# Designing a nanobody against a Streptomyces repeat protein

The target, a WD40/YVTN/BNR-like repeat-containing protein from Streptomyces: MEDPLPRRHHRLPRPEEDPDLLLATTEAGVAKSTDGGQKFGDGSGQVLAFLSWPKEDALYGFDLAGGLHRSTDNGATWKKTGTVPGGQPQALTAVDANHILAATQNGVYESRDGGKTFTERLPISAGESH

The starting nanobody: QVQLAETGGGLVQPGGARTLSCAASESISSFNRMGWYRQAPGKPRELVAEIDDDGFINYGDSLKGRFTISRDNAANTVNLQMNNLAPEDTALYYCNAIRADILRGYDYWGQGTQVTVSS

Computed backbone of the complex, before any changes:
């Protein structure tokens, strides 16, 4: 059985420190599982399209309008920390609590201050095709 | 159907100033983000400035604090003040607006207004 396109970006980031704790994006907001993904609660709160959670204190979410959000309580509440330039969001990777890379329609942007400011990471593919 | 209209372009001398305005066919408060991009011949389109509905602002890396974006709710415009213009600022300047719902994001573009810094 195939689902050709996930509508809500169902990637389930988990922190390295707690493999049973998972988050999922839903149309009603972020949903949580505490049993390794066997059950999820209802989505609530902030509606996000992308999540990145490399470690417990570095939980970031990217909404469809380009807003960057951070949670310090495992996804229970979210605070907007900035807006990512470059138009439509396409991907989000947090390296740690201060270092974020965001792919957008018009470029890849990098923050080194937890999403307060962004600079364009040059799309320099010098000498590389594809 | 959303329409964005840019005004304020034209010919300007180096060191000069100019304000661009973007008017929208509906309330600017209905968008999650509005801003300005520019494209010089033979170059990719680049961000100039943008402001979102919570007041967060981004500026393009190459502007060195010379440009200021603002929202004028009474006039229903988003404005770009450009100071100390140089020949490298010559470009077609586009207004952009973003609205998102729970299913997808939408972006809208104006037709652009030319700014030409002579000499």
């Amino acid at each position: 059985m195939e689902d050709p396109l996930p509508r809500r970006h169902h990637r389930l980031p988990r922190p390295e420190e707690d493999p049973d704790l998972l988050l999922a994006t839903t149309e009603a907001g972020v949903a949580k599982s505490t049993d390794g993904g066997q059950k999820f609660g209802d989505g609530s709160g902030q509606v996000l399209a992308f999540l990145s959670w490399p470690k417990e204190d570095a939980l970031y979410g990217f909404d469809l309008a380009g807003g960057l959000h951070r949670s310090t309580d495992n996804g229970a509440t979210w605070k907007k920390t900035g807006t990512v330039p470059g138009g439509q969001p396409q991907a989000l990777t947090a390296v740690d609590a201060n270092h974020i890379l965001a792919a957008t329609q018009n470029g890849v942007y990098e923050s080194r201050d937890g999403g307060k400011t962004f600079t364009e990471r040059l799309p320099i593919s010098a000498g590389e095709s594809h | 159907q959303v329409q964005l209209a840019e005004t304020g372009g034209g010919l300007v001398q180096p060191g000069g100033a100019r304000t661009l305005s973007c008017a929208a066919s509906e309330s600017i408060s209905s968008f999650n983000r509005m801003g300005w991009y520019r494209q010089a011949p033979g170059k990719p389109r680049e961000l100039v400035a943008e402001i979102d509905d919570d007041g967060f602002i981004n500026y393009g890396d190459s502007l060195k604090g010379r440009f200021t974006i603002s929202r004028d709710n009474a006039a229903n415009t988003v404005n770009l003040q450009m100071n100390n213009l140089a020949p490298e600022d010559t470009a077609l300047y586009y207004c952009n607006a973003i609205r998102a719902d729970i299913l997808r994001g939408y972006d809208y573009w104006g037709q652009g207004t030319q700014v030409t810094v002579s000499s």

The site centred on a target strand, Lys80 to Thr83, and the following loop, Val84 to Gln88, with Glu27, Leu64 and Ala65 in other loops nearby. The binder's CDR2 lay against the strand, its CDR1 reached Ala65 and the stretch around Val84, and its CDR3 met Glu27, Leu64, Ala65 and Gly87.

All structures and binding outcomes here were computed rather than measured. Numbering is sequential along each chain and follows no antibody scheme. Every mutation was made in the binder and judged against the current lead, the best design so far.

## Round 1: Glu50→Ser

Glu50→Ser was predicted to bind far worse than the starting design. Glu50, in CDR2, had rested against target Pro85, and with serine no reliable pose emerged. The shorter side chain probably could not reach the proline ring.

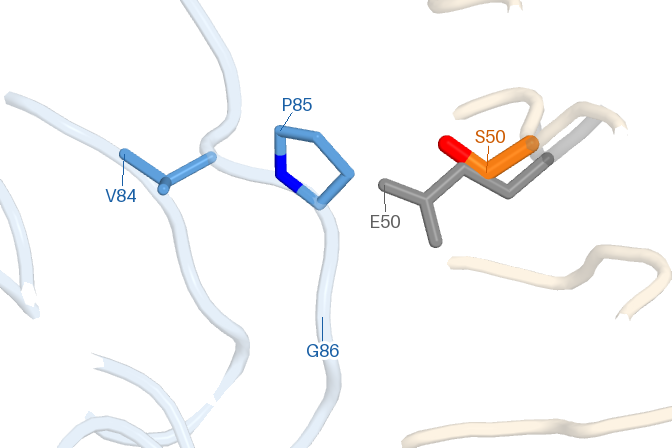
Glu50→Ser, with the old side chain in gray, the new one in orange, and target Val84, Pro85 and Gly86 in blue. Dashes in these pictures mark polar contacts in a single prediction; a bond that most other predictions lack is treated as absent in the text.

## Round 2: Asn58→Met + Asp107→His

Asn58→Met + Asp107→His made binding far less likely, by the model. Binder Asn58 had hydrogen-bonded to the backbone of target Thr83 and touched Pro85, while Asp107 only grazed target Gln88 and Gln105. The variant could not be placed confidently. Methionine lacks asparagine's amide, a plausible cause, but neither mutation was tested alone.

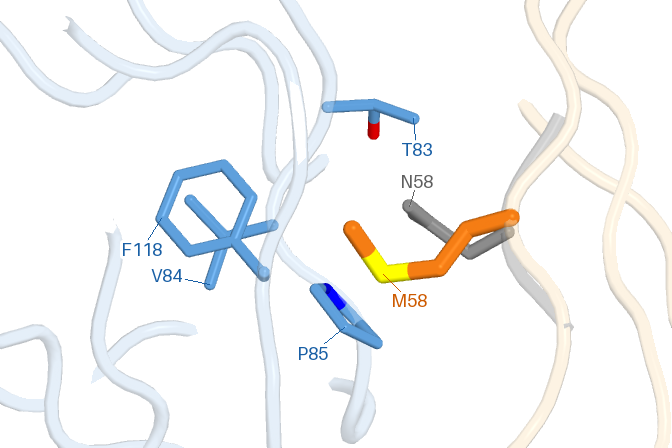
Asn58→Met, overlaid on the earlier pose, with target Thr83, Val84, Pro85 and Phe118.

## Round 3: Asp54→Ser

Asp54→Ser was predicted to bind about equally well and was not kept. A salt bridge to target Lys80 became a hydrogen bond with some packing, suggesting that a neutral polar group sufficed here.

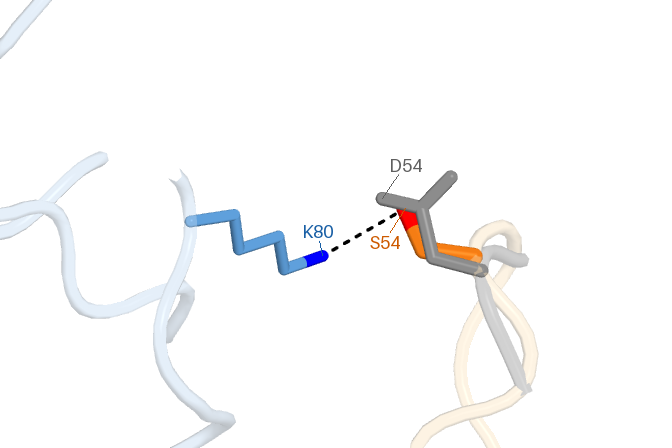
Asp54→Ser beside target Lys80.

## Round 4: Ile98→Val

With Ile98→Val, predicted binding was worse. Ile98, in CDR3, had lain against target Gly87, and the variant's pose was uncertain. Glycine has no side chain to meet a partner halfway, so isoleucine's extra carbon may have supplied useful reach.

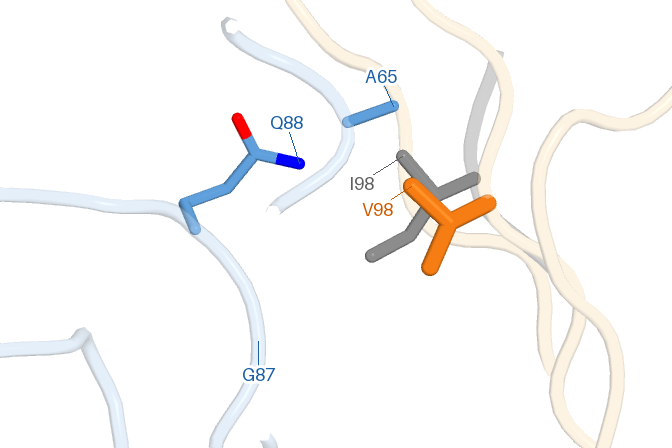
Ile98→Val with target Ala65, Gly87 and Gln88.

## Round 5: Phe56→Ser

Phe56→Ser left the design far less likely to bind, by the model. The ring had covered the target strand from Lys80 to Thr83, and no dependable pose remained without it. Serine presumably offered too little surface to replace a broad aromatic face.

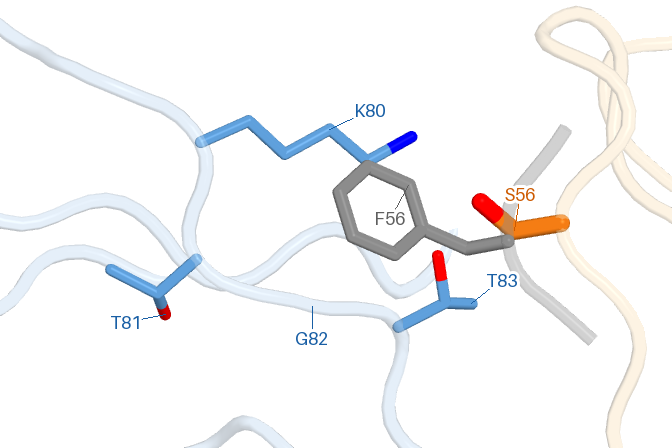
Phe56→Ser with target Lys80, Thr81, Gly82 and Thr83.

## Round 6: Asn58→Thr

Asn58→Thr was predicted to bind far worse. No convincing complex formed in the model. Threonine is polar but shorter and branched, so it probably could not reproduce asparagine's hydrogen bond to the target Thr83 backbone or its fit against Pro85.

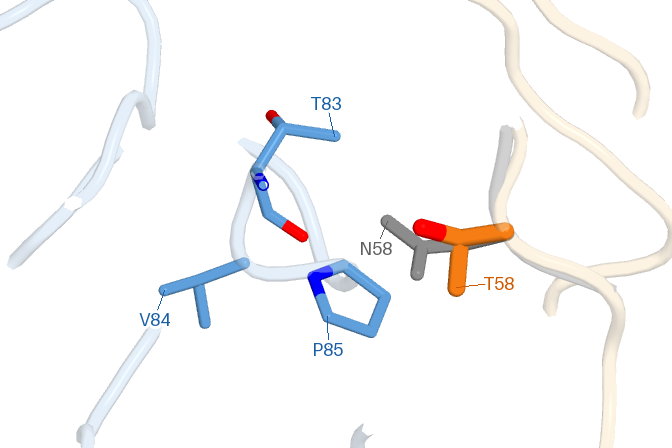
Asn58→Thr, overlaid on the earlier pose, with target Thr83, Val84 and Pro85.

## Round 7: Asp54→Arg + Asn58→Gly

The model rated Asp54→Arg + Asn58→Gly far less likely to bind. The pose was unresolved, and either mutation could have been responsible. Arginine would put a positive charge beside target Lys80, while glycine removed the side chain that had met target Thr83 and Pro85.

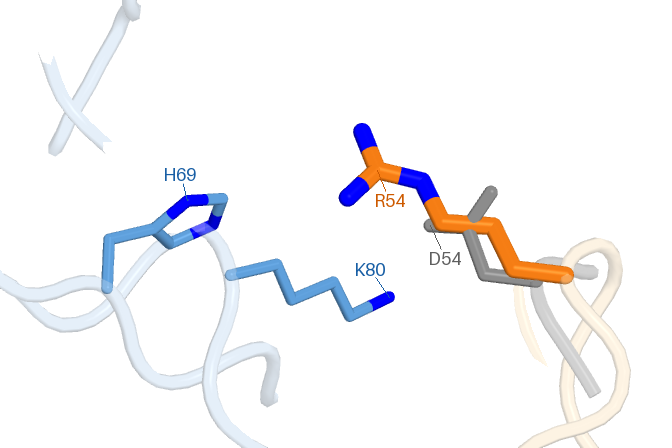
Asp54→Arg, overlaid on the earlier pose, with target His69 and Lys80.

## Round 8: Asp54→Arg + Leu103→Phe

Asp54→Arg + Leu103→Phe was predicted to bind worse. It removed an acidic partner of target Lys80 and enlarged the CDR3 residue touching target Glu27. Repulsion from the lysine was plausible, but there was no trustworthy pose, and the two effects could not be separated.

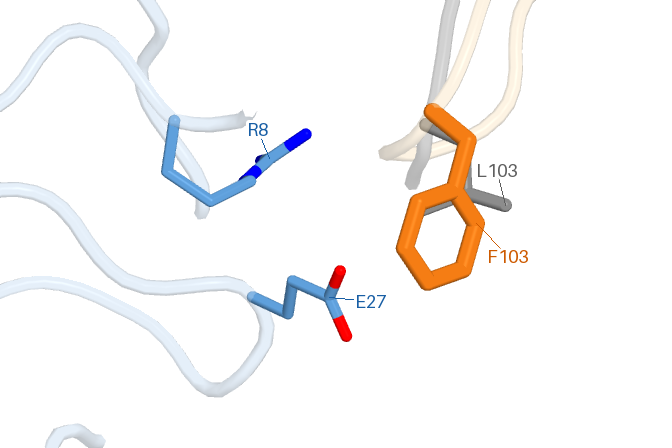
Leu103→Phe, overlaid on the earlier pose, with target Arg8 and Glu27.

## Round 9: Asn32→Met

For Asn32→Met, the prediction was far worse binding. Asn32, in CDR1, had sat against target Ala65, and the variant found no settled placement. The longer side chain may not have fitted, though that modest contact hardly explained so large a loss.

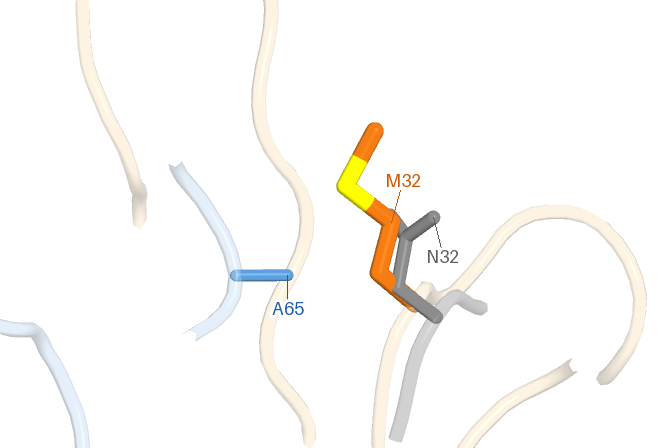
Asn32→Met beside target Ala65.

## Round 10: Gly105→Lys

Gly105→Lys made binding far less likely, by the model. The CDR3 glycine had only brushed target Leu64 and Gln88, and the variant had no clear pose. A long, charged side chain may have been hard to accommodate beside the leucine.

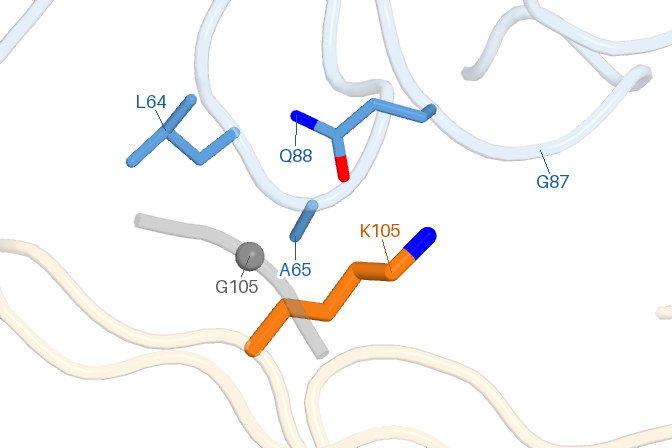
Gly105→Lys with target Leu64, Ala65, Gly87 and Gln88.

## Round 11: Arg33→Thr + Asp52→Leu

Arg33→Thr + Asp52→Leu was predicted to bind far worse, leaving the starting design as the current lead. Arg33 had hydrogen-bonded to target Thr83 and the backbone of Ala65, Val84 and Gly87. Asp52 had formed a salt bridge with target Lys80 and touched Thr83. No reliable pose emerged, and losing either set of interactions could have accounted for it.

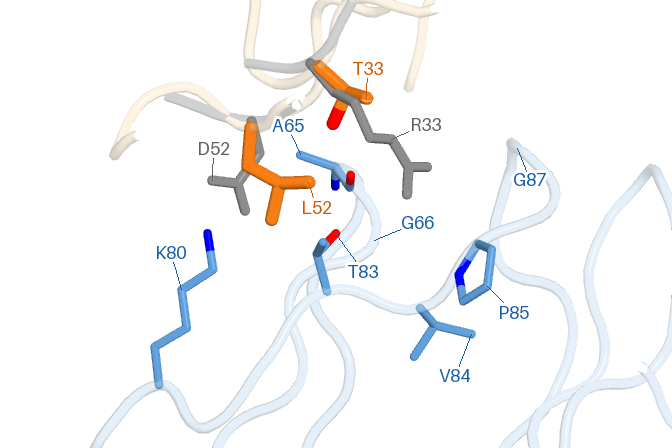
Arg33→Thr + Asp52→Leu, overlaid on the earlier pose, with target residues including Ala65, Lys80, Thr83, Val84 and Gly87.

## Round 12: Asp53→Glu + Gly105→Ala

Asp53→Glu + Gly105→Ala was predicted to bind better and became the current lead. Glu53 lost aspartate's salt bridge to target Lys80 and made no lasting contact, whereas Ala105 now packed against target Leu64. A methyl group may have filled a space too small for lysine, although the gain could not be assigned to either mutation alone.

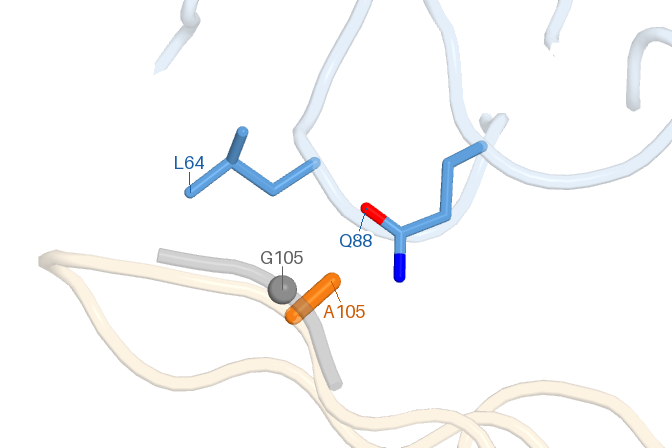
Gly105→Ala with target Leu64 and Gln88.

## Round 13: Ile102→Arg

Ile102→Arg was more likely to bind, by the model, and was carried forward. In the previous lead, isoleucine had packed against target Glu27 and Val47, while arginine only skimmed these and Leu64. The contacts did not explain the gain, though longer-range attraction to Glu27 was possible.

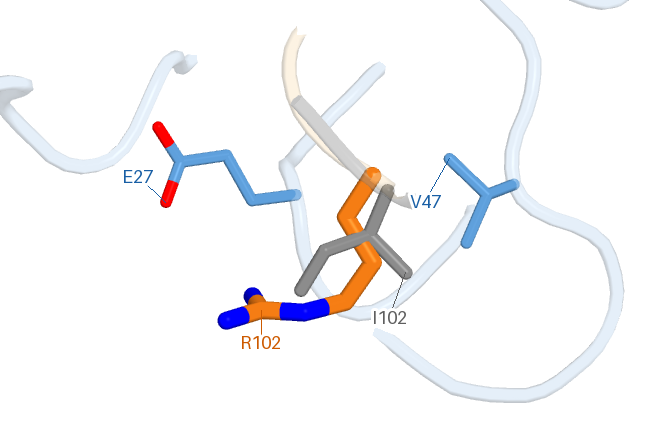
Ile102→Arg with target Glu27 and Val47.

## Round 14: Arg33→Lys

Arg33→Lys improved predicted binding and joined the current lead. Lysine kept the hydrogen bonds to target Thr83 and the backbone of Ala65 and Val84, lost the one to Gly87, and added packing against Thr83. Its compact ammonium tip may have fitted among the target's oxygen atoms more easily than arginine's broad guanidinium group.

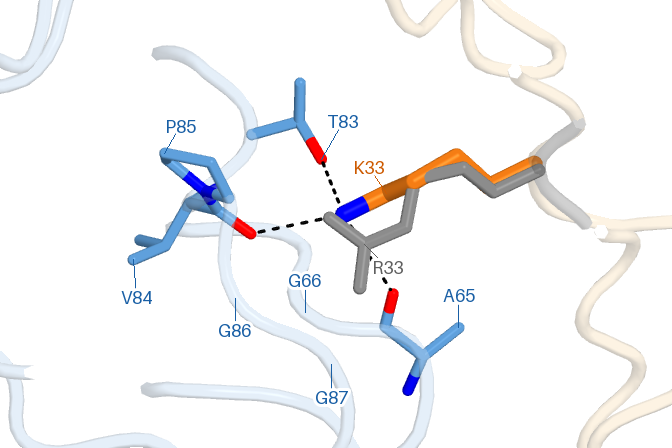
Arg33→Lys with target Ala65, Gly66 and Thr83 through Gly87.

## Round 15: Asp54→Trp

Asp54→Trp was predicted to bind worse and was dropped. Tryptophan still touched target Lys80 but lost the salt bridge, while binder Arg102 gained a hydrogen bond to the target Ala28 backbone. Since serine had been tolerated, the lysine seemed to need a polar partner here, charged or not.

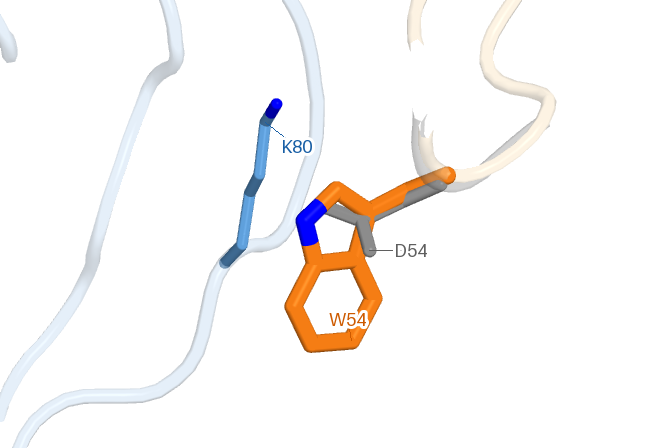
Asp54→Trp beside target Lys80.

## Round 16: Asp54→Ser + Leu103→Trp

Asp54→Ser + Leu103→Trp was about as likely to bind as the current lead, by the model, and was not adopted. Serine again hydrogen-bonded to target Lys80. Trp103 kept leucine's contact with target Glu27 and added Thr26 and Val47, but binder Ala100 lost its contact with target Ala65. These changes may have offset each other.

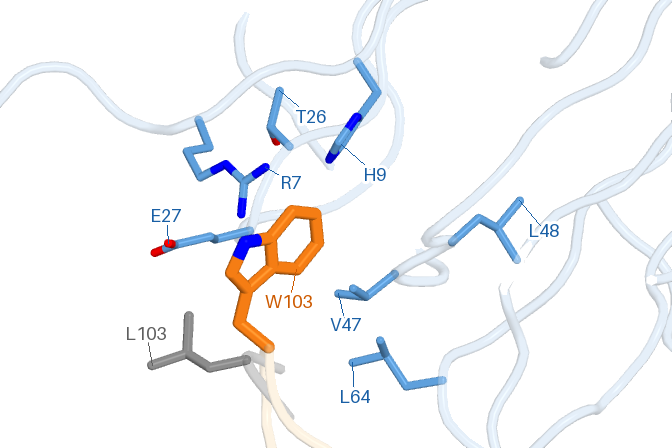
Leu103→Trp with target residues including Thr26, Glu27 and Val47.

## Round 17: Lys33→Thr

Lys33→Thr was predicted to bind far worse and was discarded. The hydrogen bonds to target Ala65, Thr83 and Val84 disappeared, leaving only faint contact with Ala65 and Thr83. Threonine was probably too short to reach the acceptors that both lysine and arginine had engaged.

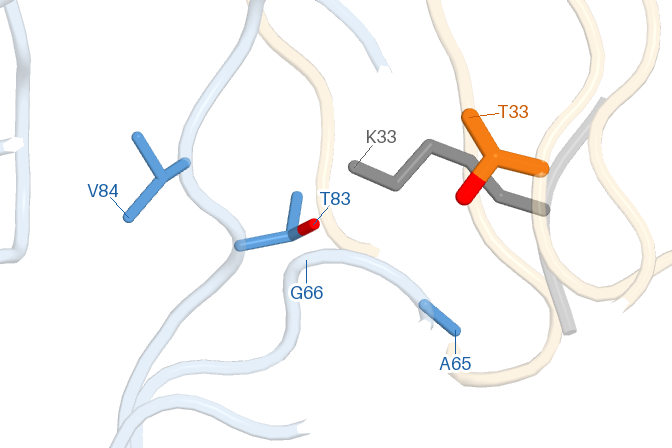
Lys33→Thr with target Ala65, Gly66, Thr83 and Val84.

## The final design and what the target favored

The best design overall came from round 14: QVQLAETGGGLVQPGGARTLSCAASESISSFNKMGWYRQAPGKPRELVAEIDEDGFINYGDSLKGRFTISRDNAANTVNLQMNNLAPEDTALYYCNAIRADRLRAYDYWGQGTQVTVSS

It carried Arg33→Lys + Asp53→Glu + Ile102→Arg + Gly105→Ala and was predicted to bind far better than the start, with moderate confidence in the modelled interface.

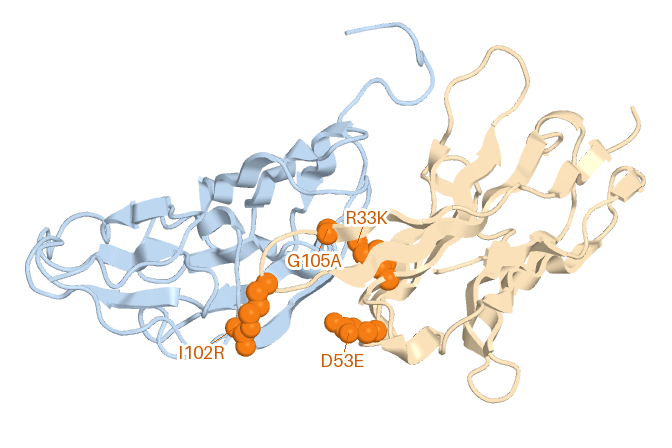
The final complex, with the target in pale blue, the binder in pale orange, and side chains that differ from the start as orange spheres.

The predictions favored a long, positively charged hydrogen-bond donor at binder position 33, with lysine ahead of arginine. Along the target strand and Pro85, they favored the binder's aromatic Phe56, the amide of Asn58 and the reach of Glu50. Target Lys80 was met by binder Asp52, never mutated alone, and by position 54, where aspartate or serine served.

In CDR3, the favored combination was Ile98 against target Ala65 and Gly87, a small Ala105 against target Leu64 and Gln88, and Arg102, which touched target Glu27 in the final model. The predictions argued against shortening binder residues 33, 50, 56, 58 or 98, and against methionine at 32, lysine at 105, and tryptophan at 54. Arginine at 54 also looked unfavorable, though it was tested only alongside other mutations.